Seventeen Trials at an Acid-Rimmed Groove: A Minibinder Against MoaB

The site in this lesson poses a mixed chemical problem. A narrow strip of greasy side chains, the natural place for a binder to bury its own, is bordered by several glutamates. Among them stand a few polar residues, one lysine and one arginine. A binder therefore has to offer hydrophobic surface in the middle and well-placed charge around it, and a side chain that suits one spot may be badly matched a single helical turn away.

The target is the molybdenum cofactor biosynthesis protein MoaB from Candidatus Bathyarchaeota archaeon, a member of a family associated with making the molybdenum cofactor. Everything here is computed, not measured: the structures are models, and each outcome reflects how favorably a model rates the interface. Whether any of these designs binds in a test tube is unknown.

Target sequence: MSHKCHEEEAKASIGVVRFSIYVVSTSRYEAIRKGENVEDVSGELATQIIKSAGFEVVSKEIIPDSREAIIQALKKASTAGADIILFIGGTGITWDDVTVETLELMFDKRIEGFGELFRFLSYQEIGPAAMISRATAGTYKHSAVFAIPGSPSAVELALKKLITPEAKHIVYLSRRSAPHTP

Starting design, a 67-residue minibinder: HHDPAIARTFLRAAERRLRRRRDGVSDADERELRAAYRRLERELRAGRVDRAVYRRAVRLYGRILGD

Backbone model:
């Protein structure tokens, strides 16, 4: 590990963190395809919290609960240079909840403490129901990737208590989580 | 108390959702939602938002509107 003063200076040089948001919801995706108006409460909250922390949302999309859609979103956001790629939804334990499994197969490094802290904090708010609240994080190439439950309370908890307070540090490390291409 | 900008963002989005999903919401549930949203709106107008008032509005949203 670098000298503590040097690392703190490097983290401080991280400017405005750039977020890409993917809301994973088949029902909302299909409604949009039919030309219907769609309300995205959790995506709107995420955007507001990120901006209030002084960071930027560079894209926000609604995608279906499919492994292909999630992988395509991950690659698209990574190629576009997003610092943090946030997936909202599809993290439950039903058969069509595929976000956690799909992303974890793609990670270069897992950030196992994120899910642990998320459930710890969630337990303080909702008790034993936190057992089935899946959340995960890891690195993919030079981006940090987060998957969180789709409820407004889960979005607020994850972003306000965990992601935005540590965003610059996470970005500093994630830029160093895969070798550069020769 | 709770961040007013975040609470306002939630309230506006939740009110839009209620207008589009009113079908299938019982009269009792709708009354409960609207009472919670009116209280949250009053606190936003007053410039401060009690955390318990906000949390109740979000919980009712999740239970009744399923988002």

The starting design has three helices, and the first and third face the target. In helix 1, Ile6 lies against the target's Ile49 and Lys160, Phe10 against Val41 and Pro152, and Ala13 against Val41. Further along, Arg16 and Arg20 form salt bridges with target glutamates. In helix 3, Tyr54 hydrogen-bonds to the target's Glu156, and Tyr61 covers Val41 and Pro152. Each trial below alters the template, meaning the best design so far. After reading what the old residue does, pause and guess the outcome.

Trial 1 is Gly24Arg. Gly24 sits in the loop after helix 1 and has no steady contact with the target. The swap is predicted to destabilize the complex, so the template stays as it is. The new arginine finds no steady partner on the target either, so the contacts do not explain the drop.

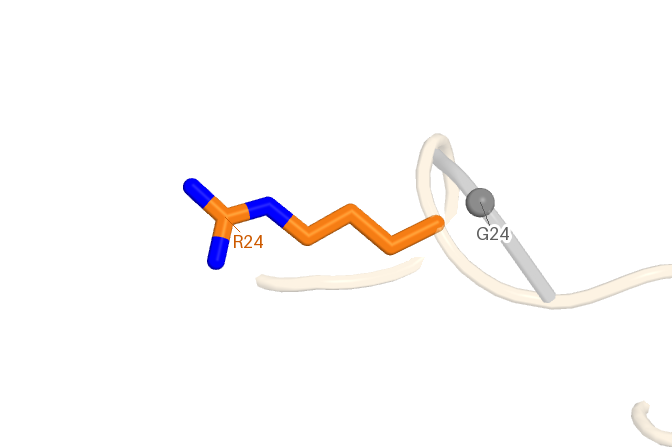
Close-up of Gly24Arg, with the old side chain in gray and the new one in orange; no target residue, which would be blue, is close enough to be drawn. Here and below, any dashes link polar atoms that lie close in one sampled model; the discussion ignores those that don't recur across predictions.

Trial 2 is Ala13Trp + Arg17Lys, both in helix 1. Ala13 rests on the target's Val41, and Arg17 lies along Glu39. The pair is a far poorer predicted binder, and the template is kept. Trp13 now reaches Arg28, Val41, Gly150, Ser151 and Pro152, while Lys17 has no steady contact and the whole binder sits differently. The likely reason is size: a tryptophan in place of an alanine may not fit without moving the binder. The two swaps came together, however, so neither can be blamed alone.

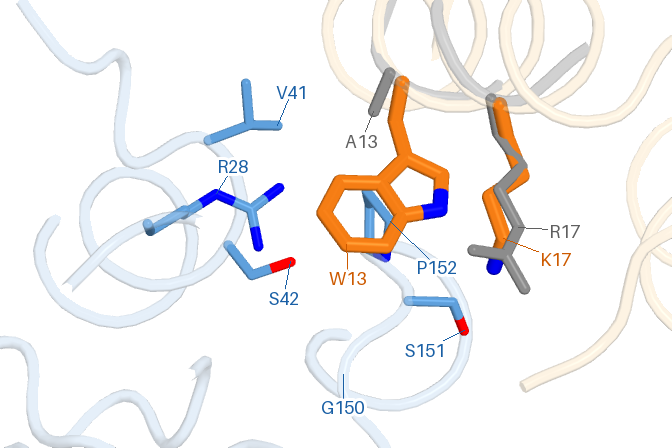
Close-up of Ala13Trp + Arg17Lys, the old binder laid onto the new pose, with target residues Arg28, Val41, Ser42, Gly150, Ser151 and Pro152.

Trial 3 is Asp67Ile, at the binder's last residue. Asp67 forms a salt bridge with the target's Arg28. In silico the variant underperforms by a wide margin and is set aside. The model does not settle on a dependable pose, so no new contacts can be read. A plausible reason is charge, since isoleucine cannot pair with an arginine as aspartate does.

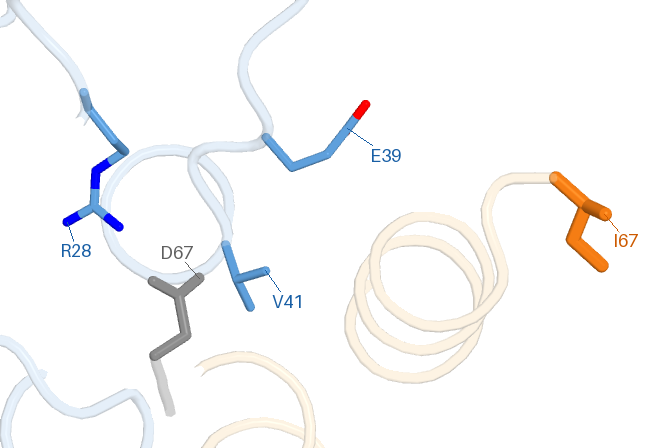
Close-up of Asp67Ile, the variant laid onto the earlier design's pose, with target residues Arg28, Glu39 and Val41.

Trial 4 is Leu44Ile, in helix 2, on the side of the binder that makes no steady contact with the target. The variant is a poorer predicted binder, and the template does not change. Ile44 does not touch the target either. Any effect must be indirect, and the contacts do not show what it is.

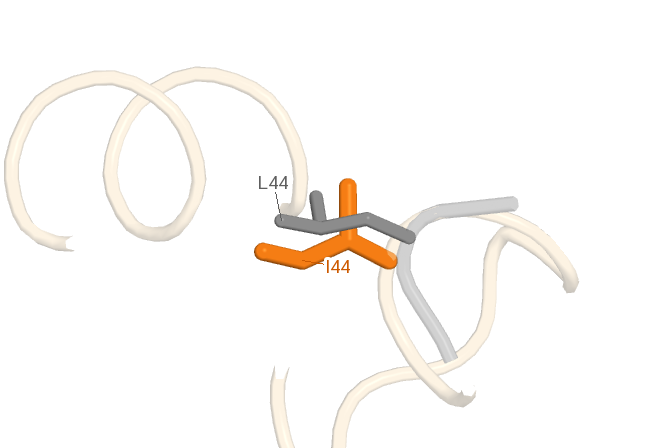
Close-up of Leu44Ile; no target residue is close enough to be drawn.

Trial 5 is Tyr61Leu, in helix 3. Tyr61 lies over the target's Val41 and Pro152. The swap is predicted to destabilize the complex severely, and the tyrosine stays. Again the model gives no pose firm enough to read contacts from. Leucine is hydrophobic too, so greasiness alone seems not to be enough here; the larger aromatic ring probably matters.

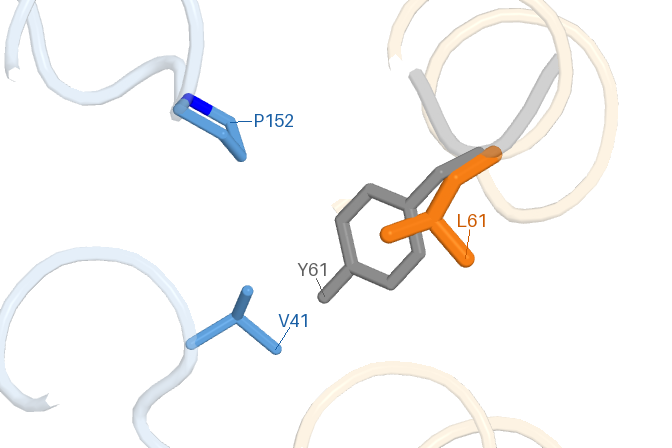
Close-up of Tyr61Leu, the variant laid onto the earlier design's pose, with target residues Val41 and Pro152.

Trial 6 is Arg17Lys + Tyr37Phe. Arg17 lies along the target's Glu39, while Tyr37, in helix 2, has no steady target contact. The double swap outperforms the template in silico, so Lys17 and Phe37 are both carried forward. Lys17 still lies against Glu39, keeping a positive charge beside an acid, and Phe37 remains away from the target. Tyr54 loses its packing against Glu156. These contacts do not account for the gain, and nothing here separates the two swaps.

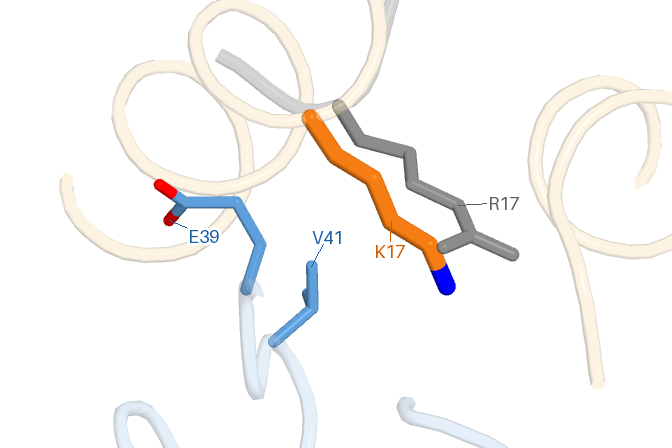
Close-up of Arg17Lys, with target residues Glu39 and Val41.

Trial 7 is Ile6Glu, near the start of helix 1. In the current template, Ile6 nestles among the target's Leu45, Ile49, Glu156 and Lys160. The variant is a poorer predicted binder, and Ile6 is retained. Glu6 gains a salt bridge with Lys160 and still touches Ile49, but it also brings a negative charge close to Glu156. The new salt bridge probably does not repay the cost of putting a charged group where a greasy one had been.

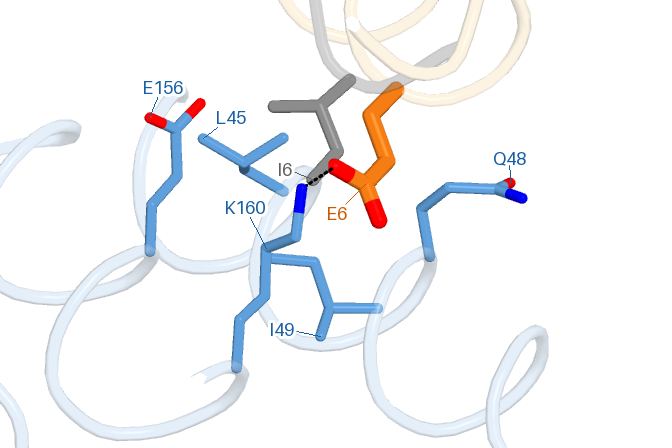
Close-up of Ile6Glu, with target residues Leu45, Gln48, Ile49, Glu156 and Lys160.

Trial 8 is Ala5Tyr, one residue earlier in the same helix. Ala5 only grazes the target's Gln48. The swap underperforms in silico, and the alanine stays. For all its extra size, Tyr5 also does no more than graze Gln48, while Asp67 at the far end of the binder loses its packing against Arg28. The bulk appears to buy no new contact, though that alone does not explain why the prediction gets worse.

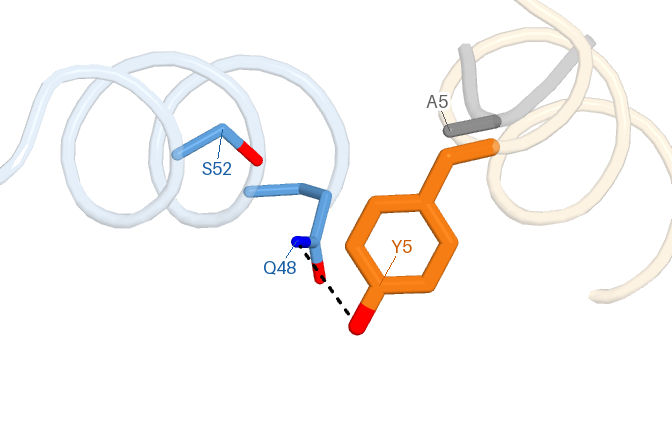
Close-up of Ala5Tyr, with target residues Gln48 and Ser52.

Trial 9 is His2Glu, in the loop before helix 1. His2 hydrogen-bonds to the target's Glu156. The swap is predicted to stabilize the complex, and Glu2 joins the template. It forms a salt bridge with Lys160, although it also sits near the like-charged Glu156. Nearby, Asp3 gains a hydrogen bond to Ser52, Ala5 settles against Gln48, and Ile6 reaches Ser52. In exchange, Phe10 loses Pro152 and Asp67 loses Arg28. The pairing of opposite charges with Lys160 is the likeliest source of the gain.

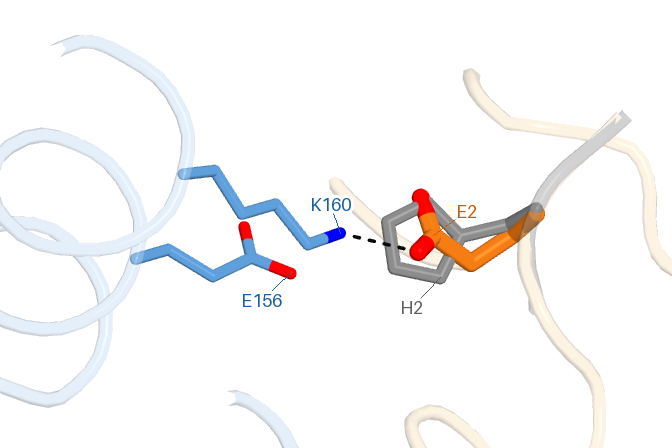
Close-up of His2Glu, the old binder laid onto the new pose, with target residues Glu156 and Lys160.

Trial 10 is Asp3Val, in the same loop. Asp3 now holds a hydrogen bond to the target's Ser52. The variant is a much poorer predicted binder, and Asp3 remains. Val3 merely brushes Lys160, Glu2 loses its salt bridge to that lysine, and Ala5 no longer rests on Gln48. Valine's side chain cannot form hydrogen bonds, and losing that anchor may loosen the neighboring contacts as well.

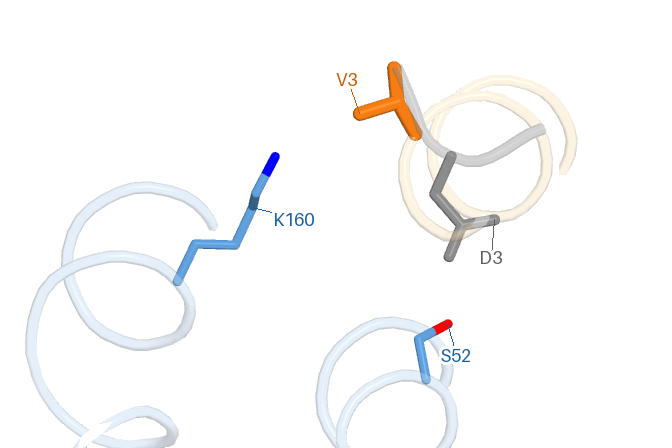
Close-up of Asp3Val, with target residues Ser52 and Lys160.

Trial 11 is Ile6Trp. Ile6 currently touches the target's Gln48, Ile49, Ser52 and Lys160. The swap is predicted to destabilize the complex by a large margin, and Ile6 stays. The model offers no trustworthy placement, so there are no new contacts to interpret. Tryptophan is hydrophobic, as isoleucine is, so size is the more likely difficulty.

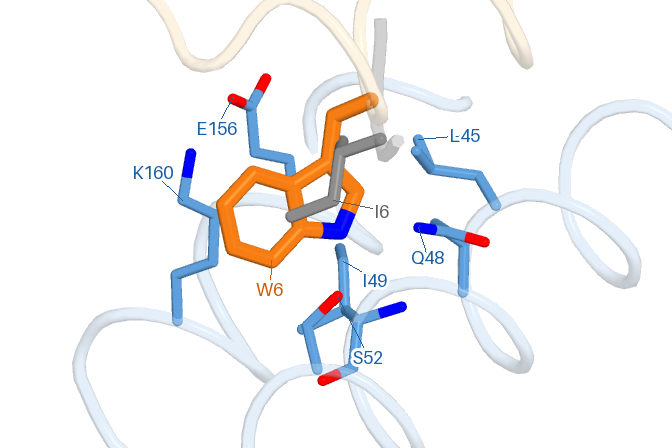
Close-up of Ile6Trp, with target residues Leu45, Gln48, Ile49, Ser52, Glu156 and Lys160.

Trial 12 is Gly62Glu, toward the end of helix 3. Gly62 has no steady contact with the target. The variant is a better predicted binder than the template, and Glu62 is carried forward. It lies against Ser151 and Pro152 and hydrogen-bonds to Ser153, including that residue's backbone. Val58 gives up its own contacts with Pro152 and Ser153. The likely reason is polarity: the glutamate offers a hydrogen-bonding group to a polar stretch where glycine has no side chain to offer.

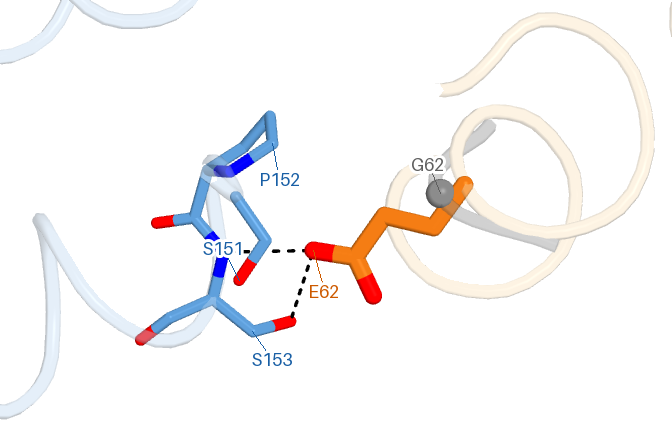
Close-up of Gly62Glu, with target residues Ser151, Pro152 and Ser153.

Trial 13 is Ala13Ile + Tyr61His. Ala13 rests on the target's Val41, and Tyr61 covers Val41 and Pro152. The pair underperforms in silico, and neither swap is kept. Ile13 touches Glu39, Val41 and Glu44, while His61 keeps Val41 but loses Pro152. Arg16 loses its salt bridges to Glu39 and Glu44, a likely cost that outweighs a few small gains in packing elsewhere. This trial cannot divide the blame between the two positions.

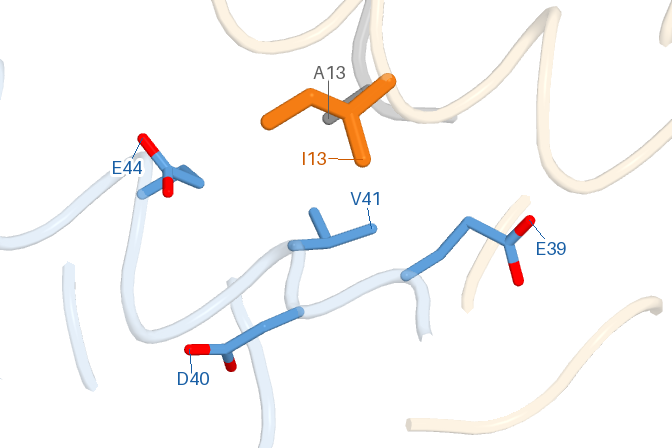
Close-up of Ala13Ile, with target residues Glu39, Asp40, Val41 and Glu44.

Trial 14 is Ala13Ile alone, with the same alanine resting on the target's Val41. It too is a poorer predicted binder, and Ala13 stays. Ile13 again touches Glu39, Val41 and Glu44, and Arg16 loses its salt bridge to Glu44. The swap is therefore unfavorable without any change at position 61. The larger side chain probably intrudes on a space that Arg16 needs to pair with the acids.

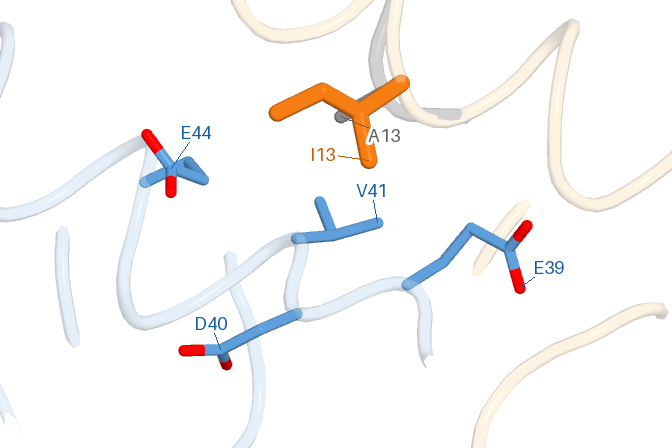
Close-up of Ala13Ile as a single swap, with target residues Glu39, Asp40, Val41 and Glu44.

Trial 15 is Glu62Pro. Glu62 lies on the target's Ser151 and Pro152 and hydrogen-bonds to Ser153. The swap is predicted to destabilize the complex strongly, and Glu62 stays. Pro62 has no steady target contact. Val58 moves back onto Pro152 and Ser153, and the salt bridge to Glu125 passes from Arg55 to Arg59. Proline's side chain has no polar group to replace the lost hydrogen bonds, which probably accounts for at least part of the damage.

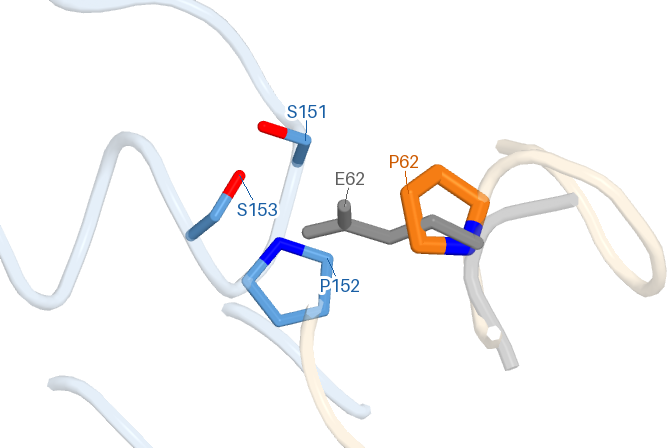
Close-up of Glu62Pro, with target residues Ser151, Pro152 and Ser153.

Trial 16 is Arg55Leu, in helix 3. Arg55 forms a salt bridge with the target's Glu125. The variant is a poorer predicted binder, and the arginine is kept. Leu55 has no steady target contact. Arg51 picks up a salt bridge with Glu156 but comes near the like-charged Lys161, and Val58 touches Pro152. Leucine has no charge to offer Glu125, and the new contacts seem not to make up for that.

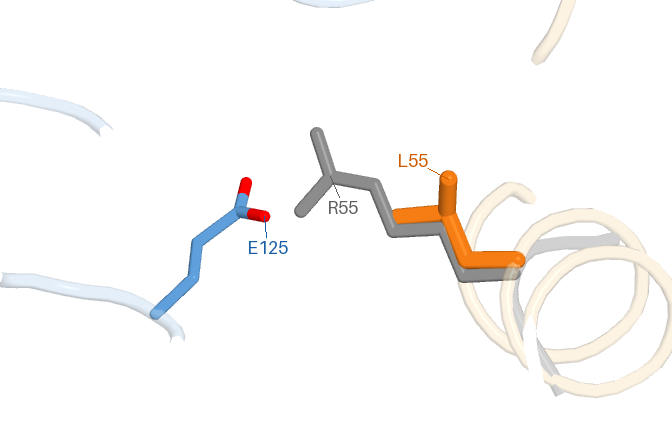
Close-up of Arg55Leu, with target residue Glu125.

Trial 17 is Asp3Thr + Ala5Leu. Asp3 hydrogen-bonds to the target's Ser52, and Ala5 rests on Gln48. Together the swaps are predicted to destabilize the complex, so the template stands. Thr3 has no steady contact, Leu5 still lies on Gln48, and Thr9 loses its hydrogen bond to that same glutamine. The lost polar contacts are a reasonable explanation, but the trial does not say which swap costs more.

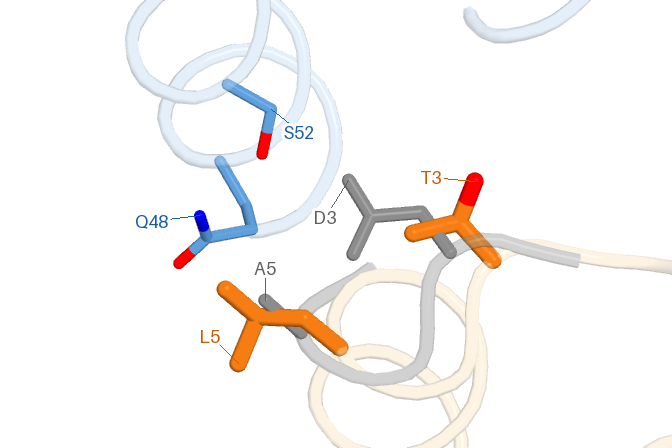
Close-up of Ala5Leu + Asp3Thr, with target residues Gln48 and Ser52.

The best design overall is therefore the template from trial 12, which carries Arg17Lys, Tyr37Phe, His2Glu and Gly62Glu. It is a far better predicted binder than the starting design, and the model is confident in its interface.

Best design: HEDPAIARTFLRAAERKLRRRRDGVSDADERELRAAFRRLERELRAGRVDRAVYRRAVRLYERILGD

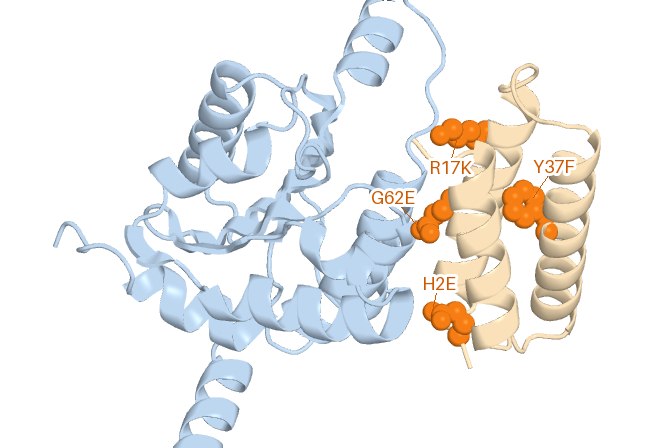
The whole final complex, with the target in pale blue, the binder in pale orange, and the side chains that differ from the start as orange spheres.

What does this target want from a binder? The predictions favor a compact hydrophobic core. Position 6 calls for a mid-sized greasy side chain, since isoleucine is preferred to both charged glutamate and bulky tryptophan. Position 13 favors small alanine: isoleucine alone is worse, and tryptophan fares badly in a double swap. Position 61 favors tyrosine over leucine, while histidine was tried only alongside another swap. Phe10 also touches Val41, but it was never varied.

Around that core, the predictions favor matched charge and polarity. Glu2 suits Lys160, Asp3 suits Ser52, Arg55 suits Glu125, and Glu62 suits the stretch from Ser151 to Ser153. Arg16 and Arg20 pair with target acids in the model, though neither was tested directly. Lysine at 17 is acceptable beside Glu39, but its share of the gain in trial 6 is unknown. Asp67 mattered in the starting design, yet it has no listed contact in the best one, so its present value is uncertain. Position 5 seems to gain nothing from tyrosine, and leucine there was tried only in a pair.

The things to avoid are bulk at positions 6 and 13, and greasy replacements for side chains that hold a salt bridge or hydrogen bond. Swaps away from the interface deserve caution too: Gly24Arg and Leu44Ile both lower the prediction without touching the target.